Redesigning a nanobody against an Aeromicrobium iron chaperone

This site on an iron chaperone from Aeromicrobium posed a mixed chemical problem. A binder had to cover a patch of aromatic rings and methionine, satisfy exposed backbone groups along a strand, and accommodate the charged side chains around both.

Target sequence: MTERFETVDEYIASFPSEVQVILEEVRSTIKAAIPGSGETIRYQMPCATLGDRYLIHYAGWKKHVGLYPVPVAGADLEPEIAPLRSDTDTVKLMYDRPVPRELLARIVQFIAAKR

Starting nanobody: QVQLQESGGGLVMTGGSLRLSCAVSGRTLSEYDMAWFRQAPGKEREFVSGMMAFGGITYSADSVKDRFTISRDKTKNTVYLQMNSLKPEDTAVYYCAAKDPFIKGDEDDPSDYDYWGQGTQVTVSS

Computed backbone of the complex, before any changes:
Amino acid sequence: MTERFETVDEYIASFPSEVQVILEEVRSTIKAAIPGSGETIRYQMPCATLGDRYLIHYAGWKKHVGLYPVPVAGADLEPEIAPLRSDTDTVKLMYDRPVPRELLARIVQFIAAKR
Amino acid sequence: QVQLQESGGGLVMTGGSLRLSCAVSGRTLSEYDMAWFRQAPGKEREFVSGMMAFGGITYSADSVKDRFTISRDKTKNTVYLQMNSLKPEDTAVYYCAAKDPFIKGDEDDPSDYDYWGQGTQVTVSS
Repeated sequence: MTERFETVDEYIASFPSEVQVILEEVRSTIKAAIPGSGETIRYQMPCATLGDRYLIHYAGWKKHVGLYPVPVAGADLEPEIAPLRSDTDTVKLMYDRPVPRELLARIVQFIAAKR
Repeated sequence: QVQLQESGGGLVMTGGSLRLSCAVSGRTLSEYDMAWFRQAPGKEREFVSGMMAFGGITYSADSVKDRFTISRDKTKNTVYLQMNSLKPEDTAVYYCAAKDPFIKGDEDDPSDYDYWGQGTQVTVSS
């Protein structure tokens, strides 16, 4: 039976403890970057929300956290995102590297501003 | 304006397979969350399988998740539904639907989808 998650807490708890720490760091960074944001589960993964809109999803995989979507950004931000891209709208945060909290905050703020 | 056109329906024996196609025109399919719904006579339209606009993320109803697979081909601007191990209860008109991926709504609620195809009939006989 495939697990179905109703909350972000349940989702994160389903991972090994070392991955849980990383997912909580991503979660907290997004919340701090977007005051008033909410969260939900969509497509069986965490999704940050603002008002009546979805902003960004994140999910734990075997070796990384995936972020969806990360739109192509402007000249100041995109060069910093580019090394982390795996597709034109996807970013991978590898578990063997520190979570880039400042960059993640800038990404999420960029997404929220485009809303 | 986006237009959706389903094809690939037909008559198939129990246990058989079909692949449905949904050709997307007017817009690029990756601009939308895409889904398949179905409606049997006298029943409400029900969610079958969906795909997020980005990341290749999919979700299927429990009744079909081990048998049906949604996919897409960006070069052909087409969404597919591969249906395996078909049962008589899968008999329905199958619809392709699209919605704005950024507007909150349930991925399995047909009222949250803005664009629809005209449907293709799938009939599974014993």

Every structure here, and every verdict on whether a mutation helped, hurt or left binding alone, came from computation rather than measurement. Residues are numbered sequentially along each chain, without an antibody scheme.

In the starting model, the nanobody's CDR2 laid M52, F54, I57 and Y59 across a surface formed by target Y43, M45, H57, W61, Y68 and P69. CDR3 supplied backbone hydrogen bonds, from P101 to target R42, from F102 and G105 to target Y54, and from K104 to target D52. In CDR1, D33 formed a salt bridge with target R42.

1. M34F, in CDR1, left predicted binding about the same. Neither methionine nor phenylalanine made lasting contact with the target. The neighbouring D33 gained packing and a hydrogen bond with target Y43, but to no evident benefit, and the starting design remained the incumbent.

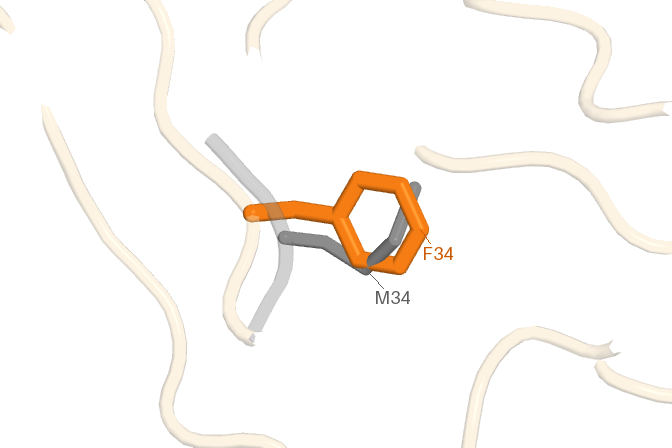
M34F, with no target residue near enough to draw; close-ups show the old side chain in gray, the new one in orange and target residues in blue. Each close-up shows one of several predicted models, with close polar atoms joined by dashes; a bond that most other predictions lack is treated as absent in the text.

2. G105S, in CDR3, was computed to be neutral and was not kept. Serine preserved the backbone hydrogen bond that glycine made to target Y54, while its hydroxyl found no partner on the target.

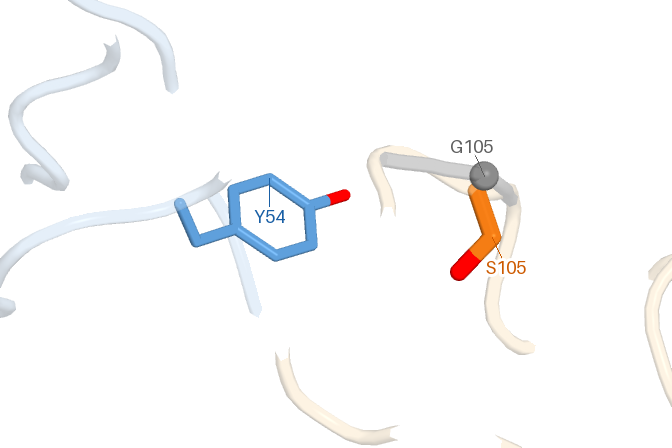
G105S beside target Y54.

3. F102I, in CDR3, was predicted to boost binding, and this candidate became the incumbent. The backbone pairing with target Y54 survived, but where phenylalanine had rested on target P69, isoleucine lay against target R53 and R115. Arginine has an aliphatic stem beneath its charge, which may suit a compact, branched hydrocarbon. The effects also spread: binder I103 met target R53 and binder M52 reached target Y68, while binder F54 and I57 lost their respective contacts with target H57 and Y43.

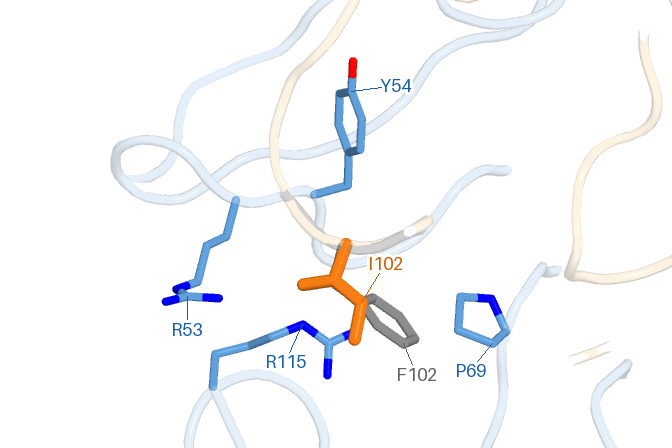
F102I among target R53, Y54, P69 and R115.

4. E107V, in CDR3, came out far behind in the prediction. The glutamate had lain against target Y43 and hydrogen-bonded to its backbone. Valine is shorter and cannot make that bond with its side chain, a plausible cause of the loss, although the candidate could not be placed reliably on the target.

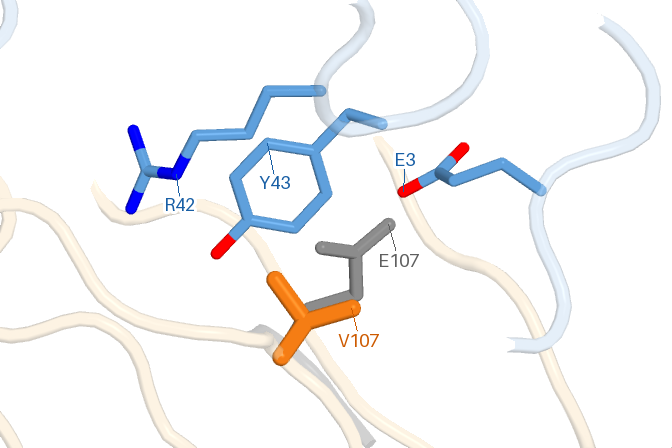
E107V with target E3, R42 and Y43.

5. P101I, also in CDR3, was expected to hurt binding badly. Proline had made a backbone hydrogen bond to target R42, and with isoleucine no trustworthy arrangement of the complex emerged. Since any residue offers a backbone carbonyl, proline's contribution was probably its ring, which restricts the shape of the loop.

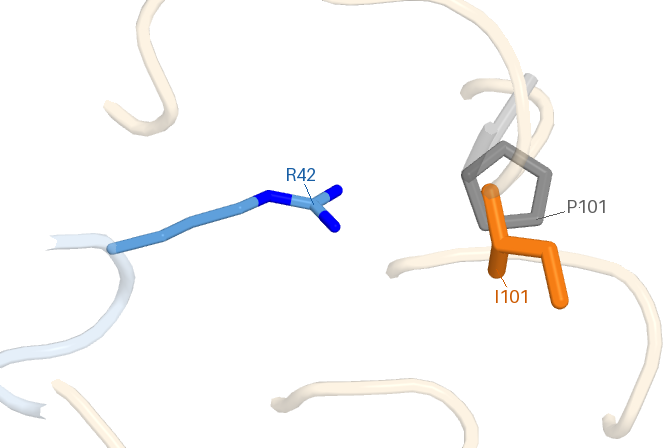
P101I next to target R42.

6. F54K, in CDR2, gave a much poorer predicted binder. The phenyl ring had sat against target Y68 and P69, whereas the lysine candidate's binding mode was uncertain. Exchanging a flat, nonpolar surface for a flexible, charged chain likely sacrificed that packing and made the position costly to bury.

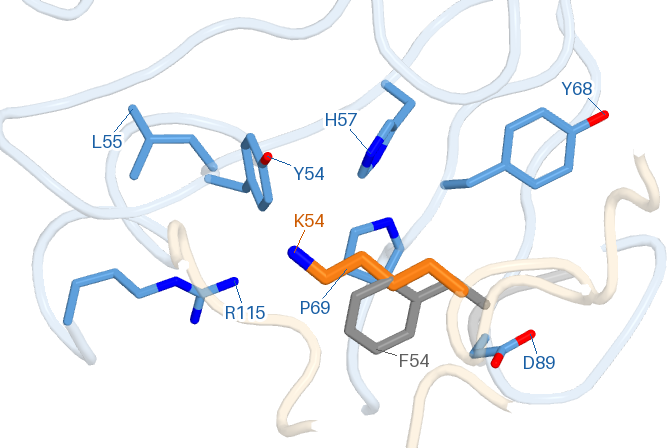
F54K laid onto the earlier design's pose, with target residues including H57, Y68, P69 and D89.

7. G105S, now on the background carrying I102, was computed to be strongly unfavorable. The backbone bond to target Y54 persisted, yet packing disappeared elsewhere, between binder F54 and target Y68, binder Y59 and target Q44, and binder I103 and target R53. The same mutation had been harmless in the starting design, so F102I may have seated the loop in a way that depended on glycine's small size or backbone freedom.

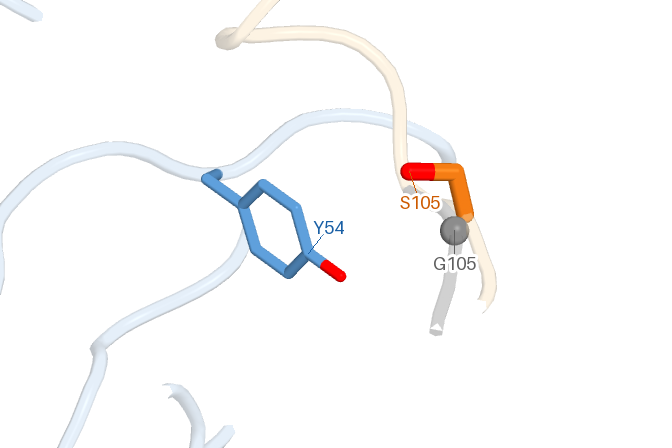
G105S and target Y54.

8. I57S, in CDR2, was predicted to diminish binding sharply. Isoleucine had nestled against target M45, W61 and Y68, while serine only grazed target Y43 and M45. Binder F54 also lost target Y68, and binder E107 lost its bond to the backbone of target Y43. A small polar group apparently could not cover this hydrophobic patch or support the surrounding contacts.

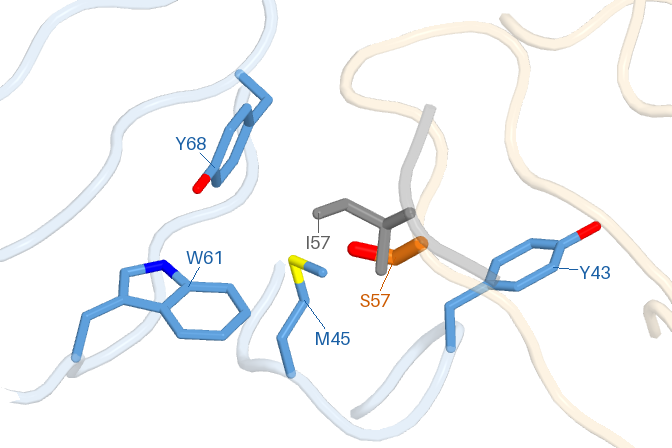
I57S with target Y43, M45, W61 and Y68.

9. F54Y/G105E, spanning CDR2 and CDR3, fell far behind the incumbent in the prediction. The original residues had provided packing against target Y68 and P69 and a backbone bond to target Y54, but the new complex was too uncertain to interpret. Losing glycine was a reasonable suspect after candidate 7, though the added hydroxyl at binder position 54 could not be cleared.

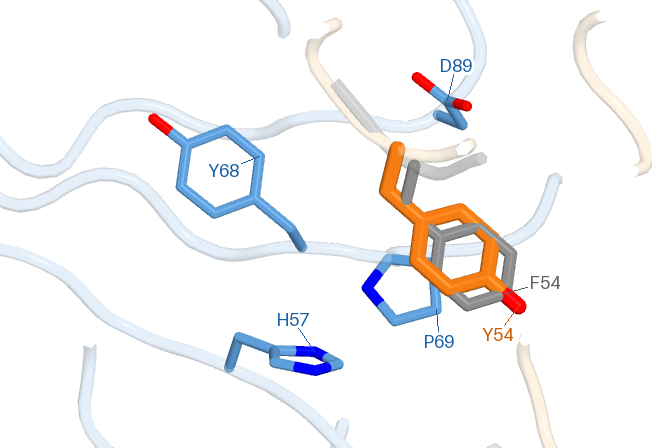
F54Y near target H57, Y68, P69 and D89.

10. P101N made a far poorer predicted binder. No dependable model showed whether the backbone bond to target R42 survived. A polar replacement had now fared as badly as a hydrophobic one, strengthening the inference that CDR3 relied on proline's geometry.

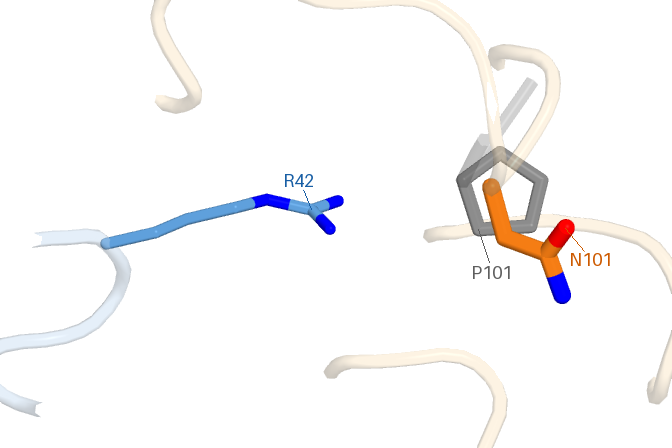
P101N beside target R42.

11. Y113I, late in CDR3, made no appreciable difference to predicted binding and was not carried forward. Tyrosine had only brushed target Y43, and isoleucine had no persistent contact. Binder F54 lost its packing against target Y68 here too, suggesting that this loss alone did not explain candidates 7 and 8.

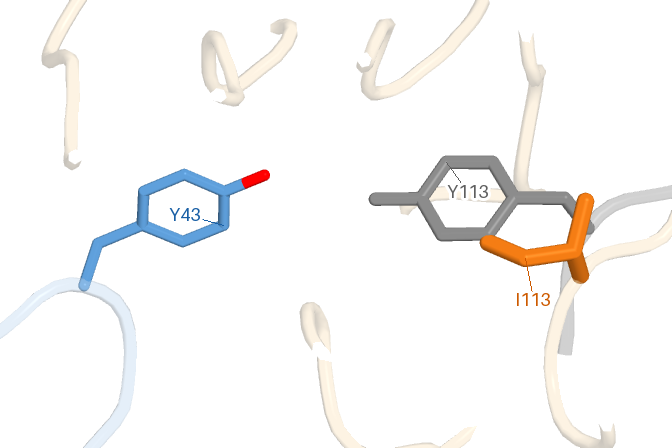
Y113I with target Y43.

12. F54W/D108R, in CDR2 and CDR3, came out ahead in the prediction and became the incumbent, retaining I102. Phenylalanine had touched target Y68 and P69; the larger indole spread over target H57, P69 and D89, and binder I57 regained target Y43. Binder D108 had made no stable contact, whereas the new arginine lay near target R4, an ordinarily repulsive pairing. Broader aromatic packing was the more obvious explanation, but neither mutation was tested alone, so the gain belonged to the pair.

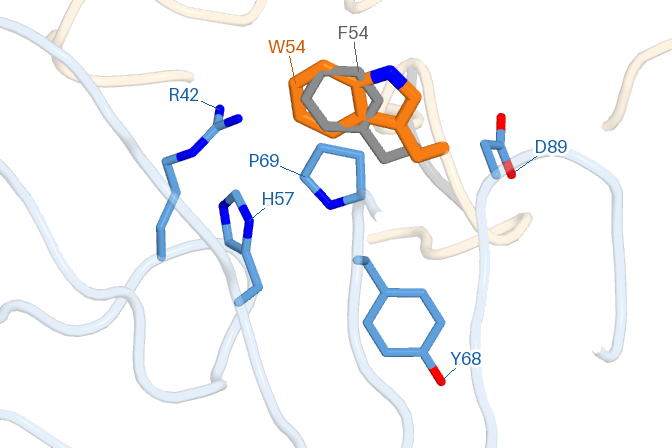
F54W among target R42, H57, Y68, P69 and D89.

13. Y59L, in CDR2, was computed to be favorable and joined the retained mutations in a new incumbent. Tyrosine had hydrogen-bonded to target R4 and leaned against target R4, Y43 and Q44, while leucine kept only the packing with Y43. The contacts did not explain the gain, though they suggested that the hydrogen bond was dispensable.

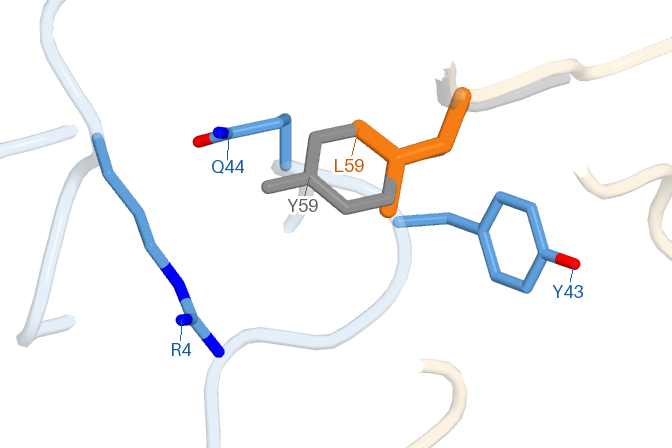
Y59L with target R4, Y43 and Q44.

14. M51Q/P101E, in CDR2 and CDR3, was expected to hurt binding severely. Both positions kept their backbone hydrogen bonds, to target Y43 and R42 respectively, and the glutamate even added a salt bridge to target R115. Binder I57, however, lost contact with target W61. The result fitted the earlier proline replacements, although M51Q might have shared the blame.

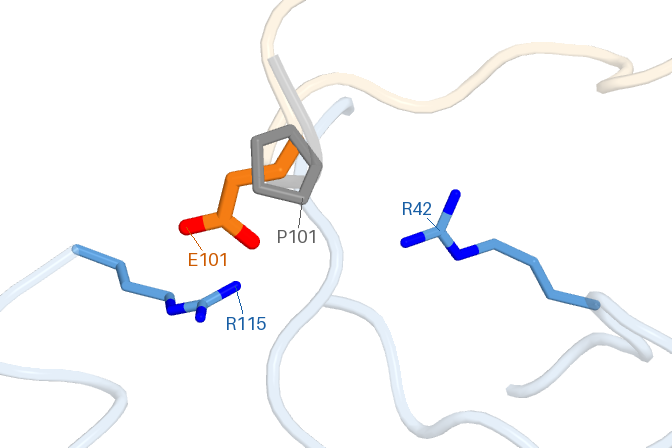
P101E with target R42 and R115.

15. Y113R, in CDR3, came out level in the prediction, so the incumbent stood. Arginine gave up tyrosine's glancing contact with target Y43 and found no steady partner. Binder E107 gained packing and a salt bridge with target R42, without a discernible advantage.

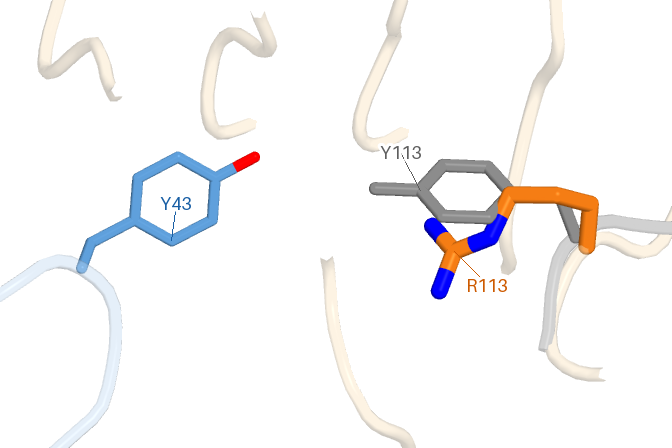
Y113R and target Y43.

The best design overall was candidate 13, carrying F54W/Y59L/F102I/D108R. It was a far better predicted binder than the starting nanobody, and its interface was modelled with confidence.

Final sequence: QVQLQESGGGLVMTGGSLRLSCAVSGRTLSEYDMAWFRQAPGKEREFVSGMMAWGGITLSADSVKDRFTISRDKTKNTVYLQMNSLKPEDTAVYYCAAKDPIIKGDERDPSDYDYWGQGTQVTVSS

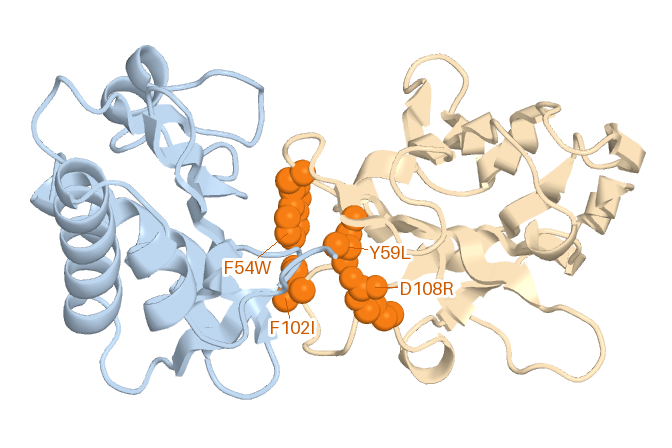
The whole final complex, with the target in pale blue, the binder in pale orange and the side chains that differ from the start as orange spheres.

Against this target, the predictions favored a hydrophobic CDR2. Binder M52 and I57 covered the patch around target Y43, M45 and Y68, with I57 also reaching target W61. A large aromatic suited binder position 54, best as tryptophan in company with R108, and leucine at binder position 59 outperformed tyrosine against target Y43.

In CDR3 they favored a loop that presented its backbone to the target, with proline at 101, isoleucine at 102 against target R53 and R115, and glycine at 105 once that isoleucine was present. Glutamate at binder position 107 engaged the backbone of target Y43. The salt bridge from binder D33 to target R42 and the contacts of binder K104 around target D52 were present at both start and finish, but their importance went untested. Binder positions 34 and 113 tolerated the mutations tried without benefit.

The changes to avoid, by these predictions, were lysine at binder position 54, a small polar residue at 57, valine at 107, and replacement of P101 or, alongside I102, of G105. An extra hydrogen bond or salt bridge was no assurance of better predicted binding; hydrophobic fit and loop shape appeared to matter more.